The target is a GyrI-like domain-containing protein from a Chloroflexota bacterium.

Target sequence: MPEVVQLSNRRTAVMHAEASTDELPSTFERLFPAVFAALTEQGVSEMGHVTAVYHTMDANQMSLSAGIEIGDDVEPAEPLQLLELPACEAIKAEHYGPYDQLYQTHELVMGHLQEIGRTPAGGPIERYITDPEAEPDPSKWLTEIYLPLE

Starting minibinder, 92 residues: ETVKDKIIKILEKLKEKNKDKLNDEIEKRYMVLLMALYFSPDVQSEKFVDYLKKIVDAGDASGFDEEEYNSLSPSQQSFVRNVLFIKGLYIQ

All structures and binding changes here are computed predictions, and none has been checked by measurement.

The first mutant pairs Y38→M with S40→V. Y38, on binder helix 2, rests against the target's M110, L113 and P120, while the binder's loop residue S40 grazes target M57. Does the pair help, hurt or make no difference?

Result: It is predicted to hurt badly, so the starting design remains the template, the best design so far on which each mutant is built. No reliable bound arrangement emerges. Methionine may be a poor substitute for a broad ring on this nonpolar patch, though the valine could share the blame.

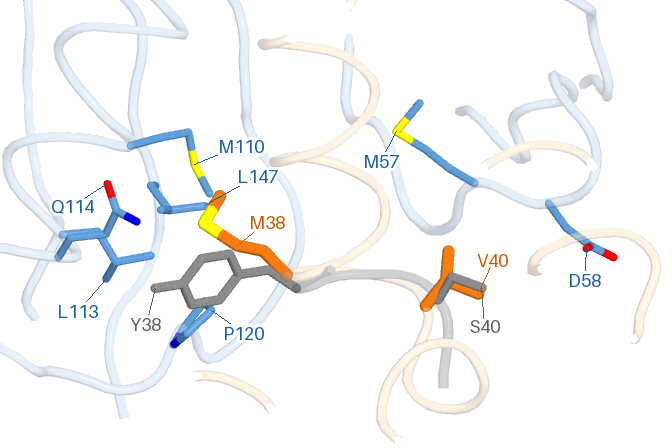
Y38→M and S40→V overlaid on the template's pose near target M57, M110, L113 and P120, with old side chains in gray, new ones in orange and target residues in blue. In every panel, a dashed line is a polar contact in that particular model; a bond that most other predictions lack is treated as absent in the text.

Y38→N changes only the tyrosine that covers target M110, L113 and P120. What would you predict for complex formation?

Result: Complex formation is predicted to be strongly disfavoured. The mutant cannot be placed on the target with confidence, probably because small, polar asparagine cannot cover those hydrophobic side chains.

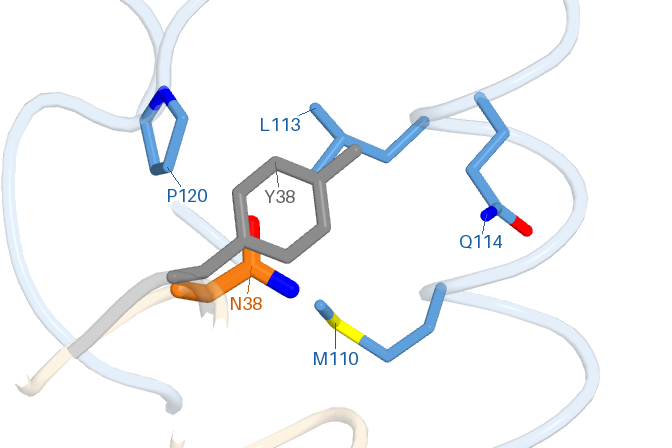
Y38→N overlaid on the template's pose, beside target M110, L113, Q114 and P120.

L34→S and F39→M both alter binder helix 2. L34 leans on target M110 and Q114, and F39 nestles among target M110, P120, G123, P124 and L147. Does the binder become less sticky?

Result: Yes, it is predicted to be much less sticky. Its position on the target becomes uncertain. Losing a leucine and an aromatic ring likely thins the packing around target M110, but their effects cannot be separated here.

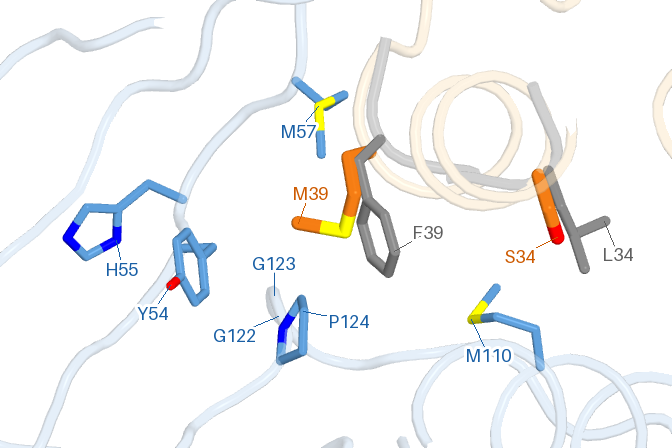
L34→S and F39→M, with target M57, M110, G123 and P124.

S40→Y and S75→L enlarge two binder serines. S40 brushes target M57, while S75, on helix 5, sits against target D58 and hydrogen-bonds to it. How would you rate the pair: helpful, harmful or neutral?

Result: Very harmful, by prediction, with no dependable model of the complex. Leucine cannot keep serine's side-chain hydrogen bond, and tyrosine may crowd the target's surface. Either could be responsible.

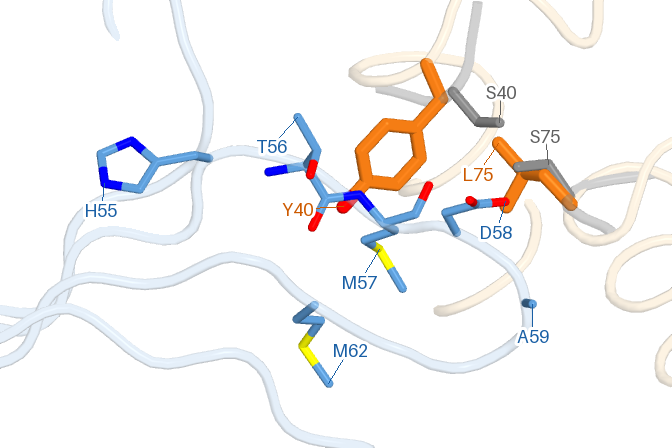
S40→Y and S75→L superimposed on the template's pose near target M57, D58 and A59.

M35→D replaces a helix 2 methionine that lies among target M57, H106, M110 and P124. How should complex formation respond?

Result: It is predicted to be heavily disfavoured, and no convincing binding mode appears. Burying a short, charged side chain in these largely nonpolar surroundings probably carries a steep cost in lost hydration.

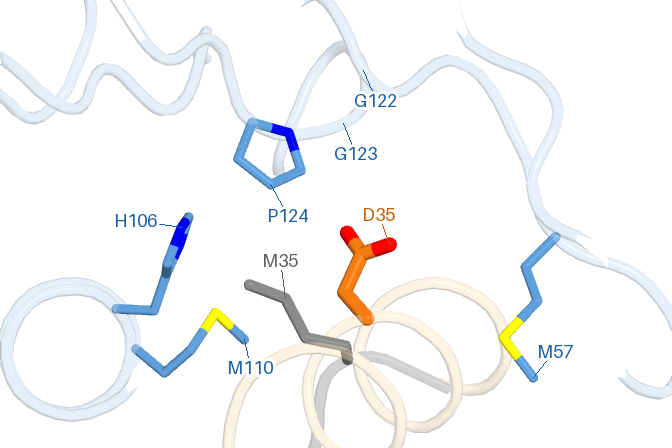
M35→D among target M57, H106, M110 and P124.

K28→E reverses the charge of a helix 2 residue that lies against target Y103. Is this mutant less sticky toward the target?

Result: Yes, it is predicted to be less sticky. Its placement is too uncertain to read contacts from. Lysine's long chain and positive tip can both suit an aromatic ring, and glutamate may be a poorer partner.

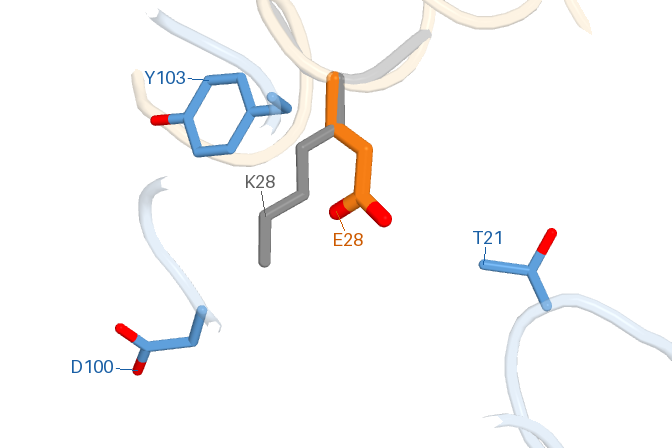
K28→E laid onto the template's pose, with target T21, D100 and Y103.

V49→A trims a residue on binder helix 3 that makes no lasting contact with the target. Does it help, hurt or do neither?

Result: It is predicted to help, and A49 enters the template. The alanine has no steady target partner either, so the contacts do not explain the gain.

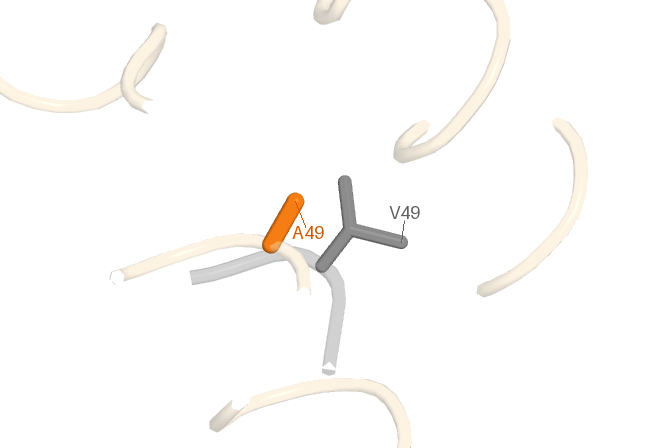
V49→A, with no target residue near enough to be drawn.

Y38→R puts a long, positively charged side chain where the binder's tyrosine meets target M110, L113 and P120. What is your forecast for complex formation?

Result: It is predicted to be strongly disfavoured, with no trustworthy bound structure. Alongside the asparagine and methionine mutants, this suggests that the patch prefers a broad aromatic surface and that length alone is not enough.

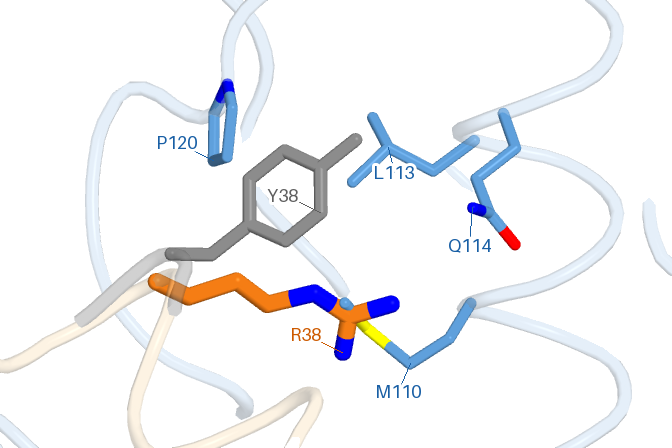
Y38→R overlaid on the template's pose near target M110, L113 and P120.

F39→S removes the neighbouring ring. In the current template, F39 touches target M57, M110, P120, G122, G123, P124 and L147, and its backbone hydrogen-bonds to that of M57. Does the binder lose stickiness?

Result: Yes, a large loss is predicted, and the mutant has no well-defined position on the target. Serine could in principle keep the backbone bond, but it is probably far too small to fill the pocket.

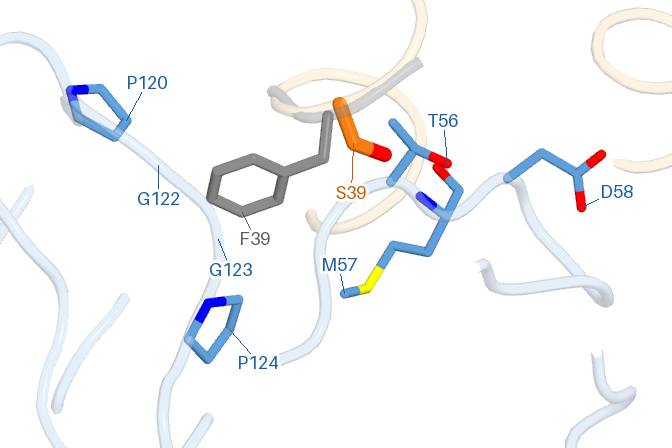
F39→S superimposed on the template's pose, with target M57, P120, G123 and P124.

K28→S puts a short, uncharged residue in place of the binder lysine resting on target Y103. Is that helpful, harmful or neutral?

Result: It is predicted to be very harmful, leaving no reliable picture of the complex. Since serine and glutamate both fare poorly, the likely problem is the loss of lysine's fit against the ring, beyond any effect of a negative charge.

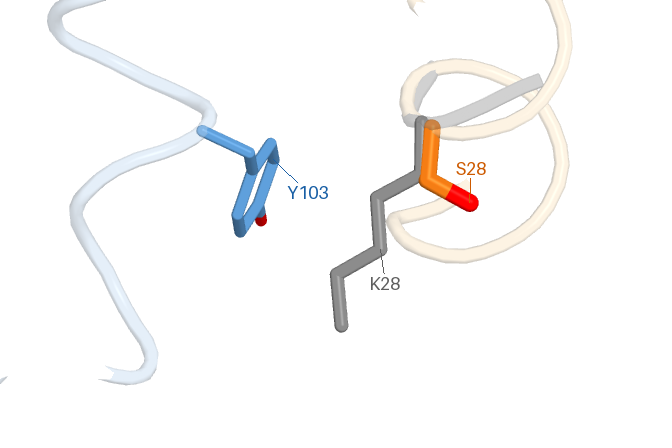
K28→S laid onto the template's pose beside target Y103.

M35→L keeps a hydrophobic residue where the binder contacts target M57, H106, M110 and P124. What do you expect for complex formation?

Result: It is predicted to be sharply disfavoured, and even this conservative substitution leaves the binding mode unresolved. Shape seems to matter as well as greasiness: slender, flexible methionine may reach where branched leucine and aspartate cannot.

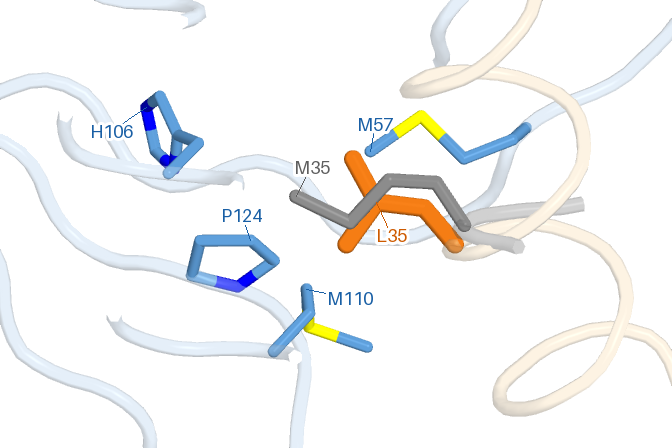
M35→L with target M57, H106, M110 and P124.

E27→R and V32→L come together on binder helix 2. E27 sits against target E107, which shares its negative charge, and V32 touches target A59. Does the binder become less sticky?

Result: No, it is predicted to become stickier, and both substitutions join the template. R27 forms a salt bridge with target E107 and lies against target Y103, while L32 only skims target T21 and A59. Turning repulsion into attraction is the likeliest explanation, although neither substitution is tested alone.

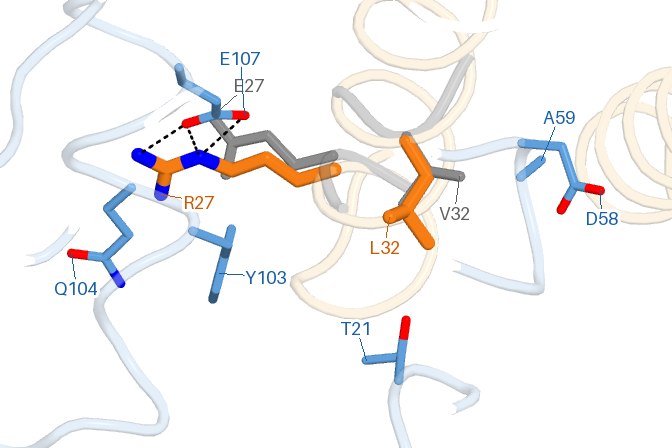
E27→R and V32→L, with target T21, A59, Y103 and E107.

S78→A removes a hydroxyl on binder helix 5 that, in this template, hydrogen-bonds to the backbone of target N60. Does it help, hurt or leave things as they are?

Result: It is predicted to help, and A78 is carried forward. The alanine settles against target A59. A snug nonpolar contact may be worth more here than a hydrogen bond that competes with water.

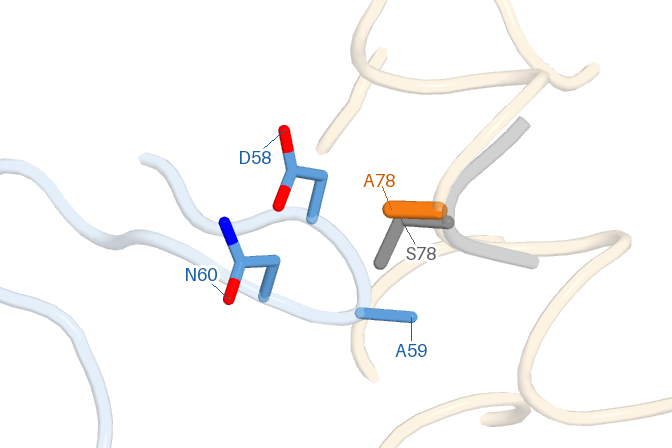
S78→A beside target D58, A59 and N60.

A78→K swaps that alanine, which touches target A59, for a long, charged residue. What happens to complex formation?

Result: It is predicted to be strongly disfavoured. K78 makes only glancing contact with target D58, A59 and Q61. Elsewhere, binder A36 loses its packing against target D58, as does binder F39 against target M57. The lysine may be too large to let this target loop sit close.

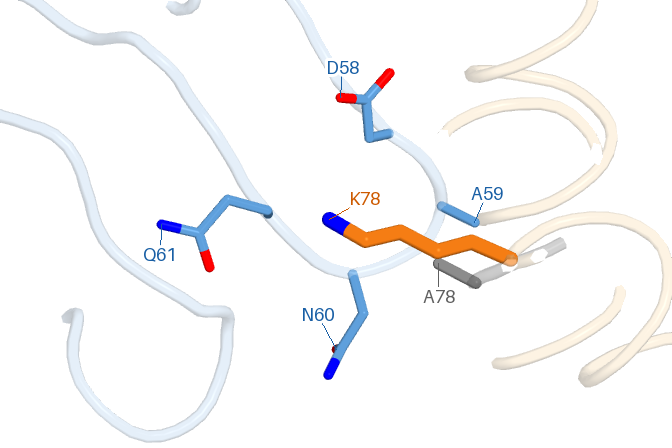
A78→K with target D58, A59, N60 and Q61.

L34→K and F39→D add charges to binder helix 2. L34 contacts target M110 and Q114, while F39 fills the pocket lined by target M57, M110, P120, G123, P124 and L147. Is the mutant any less sticky?

Result: Yes, far less sticky in the prediction. K34 still touches target M110 and hydrogen-bonds to Q114, which also gains a contact from binder I8. D39 lies against target T56 and hydrogen-bonds to the M57 backbone, but the ring's packing is gone, and binder S40 no longer rests on target D58. The emptied pocket is a plausible cause, though K34 may contribute.

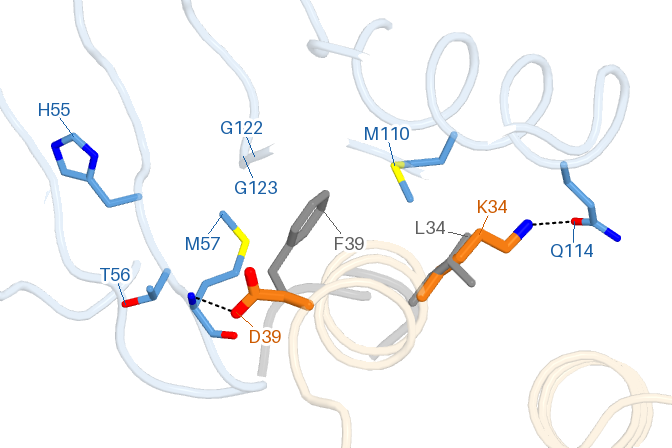
L34→K and F39→D, with target T56, M57, M110 and Q114.

L32→E is combined with M35→L. In the template, L32 touches target T21, and M35 reaches target M57, H106, M110 and P124. Would you call the pair helpful, harmful or neutral?

Result: Very harmful, according to the prediction. E32 has no steady partner, and L35 keeps only target M57 and M110. Binder R27, A36 and F39 also lose their packing against target Y103, A59 and M110, respectively. This fits the idea that leucine lacks methionine's reach, with glutamate possibly adding to the damage.

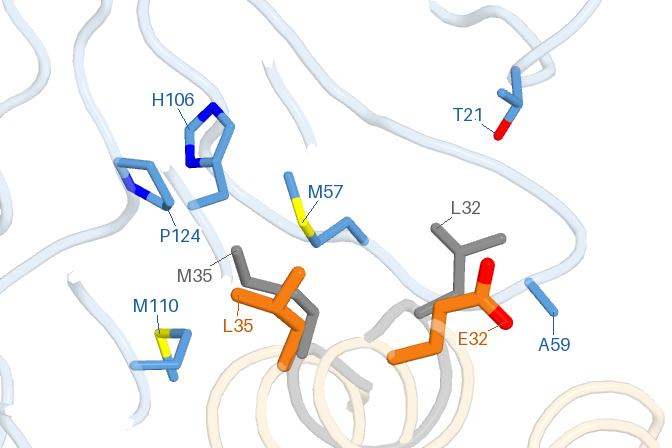
L32→E and M35→L, with target T21, M57, H106, M110 and P124.

F39→Q offers a polar amide in place of the binder ring held between target M57, M110, P120, G123, P124 and L147. How do you expect complex formation to change?

Result: It is predicted to be greatly disfavoured. Q39 merely brushes target H55, M57, G122 and G123. Binder D24 gains a contact with target Y103, but binder A36, S40 and S75 all lose their packing against target D58. The ring thus appears to anchor the surrounding interface as well as fill its own pocket.

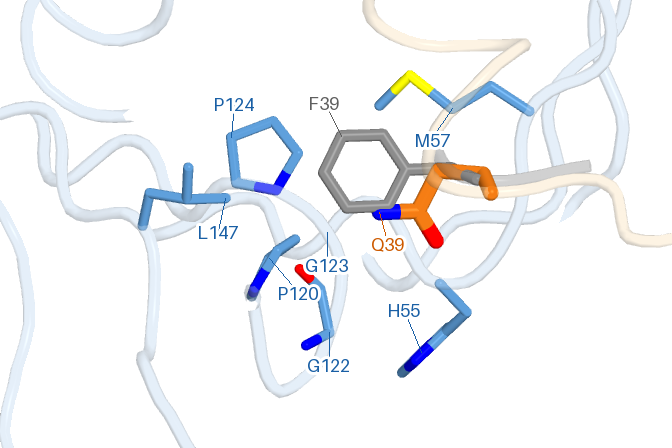
F39→Q with target H55, M57, G122, G123 and L147.

L22→M and M31→T arrive together. L22 lies in a binder loop with no persistent target contact, and M31, on helix 2, rests on target Y103 and E107. Does stickiness drop?

Result: No, the binder is predicted to be stickier, and both substitutions are kept. T31 sits against target H106 and E107, while M22 has no steady target contact. Binder R27 gains packing against target E107, as does L32 against target A59, although binder M35 loses target P124. The smaller threonine may let the helix settle differently, but a contribution from M22 cannot be excluded.

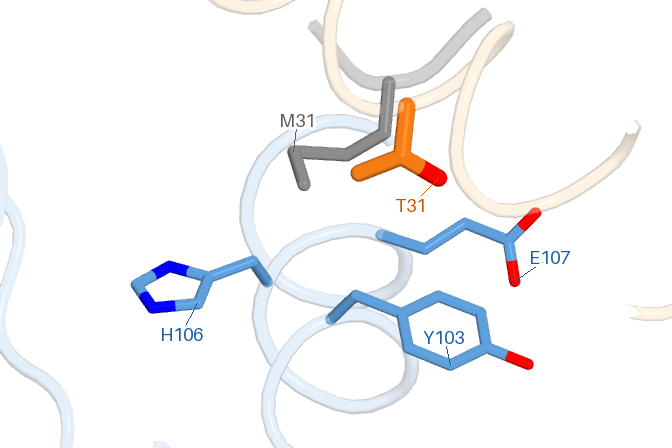
M31→T with target Y103, H106 and E107.

That mutant is the best design overall. It carries L22→M, E27→R, M31→T, V32→L, V49→A and S78→A, has a confidently modelled interface, and is predicted to be far better than the start.

Final sequence: ETVKDKIIKILEKLKEKNKDKMNDEIRKRYTLLLMALYFSPDVQSEKFADYLKKIVDAGDASGFDEEEYNSLSPSQQAFVRNVLFIKGLYIQ

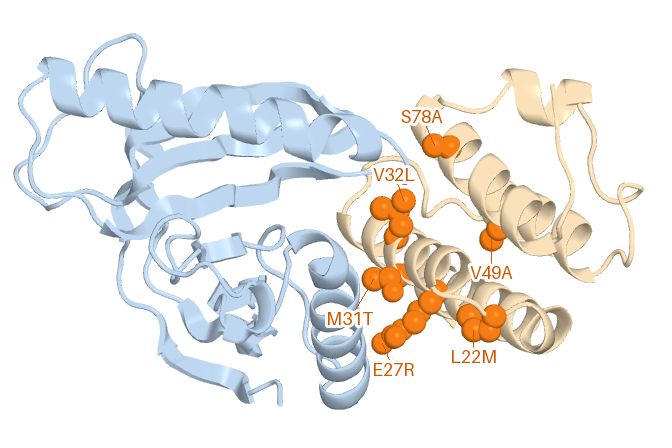
The whole final complex, with the target in pale blue, the binder in pale orange and the side chains that differ from the start as orange spheres.

For this target, the predictions favour a hydrophobic face on binder helix 2, gathered around target M110. That means phenylalanine at 39 for the pocket by target P120, P124 and L147, tyrosine at 38 over target L113 and P120, and methionine at 35 reaching target M57 and H106. Leucine at 34 completes the face, though it is never changed alone.

Around that core, they favour lysine at binder position 28 against target Y103 and arginine at 27 opposite target E107. The arginine, like the binder's T31 and L32, is supported only as part of a pair. Along target residues 57 to 59, the final model has backbone hydrogen bonds from binder F39 and S40 to M57, hydrogen bonds from binder S75 to D58 and from binder N82 to the A59 backbone, and a small alanine at binder position 78.

The predictions argue against putting polar or charged residues in the binder's hydrophobic face, giving up either ring, or using leucine at 35. They also discourage shortening the lysine at 28 or placing a long, charged side chain at 78.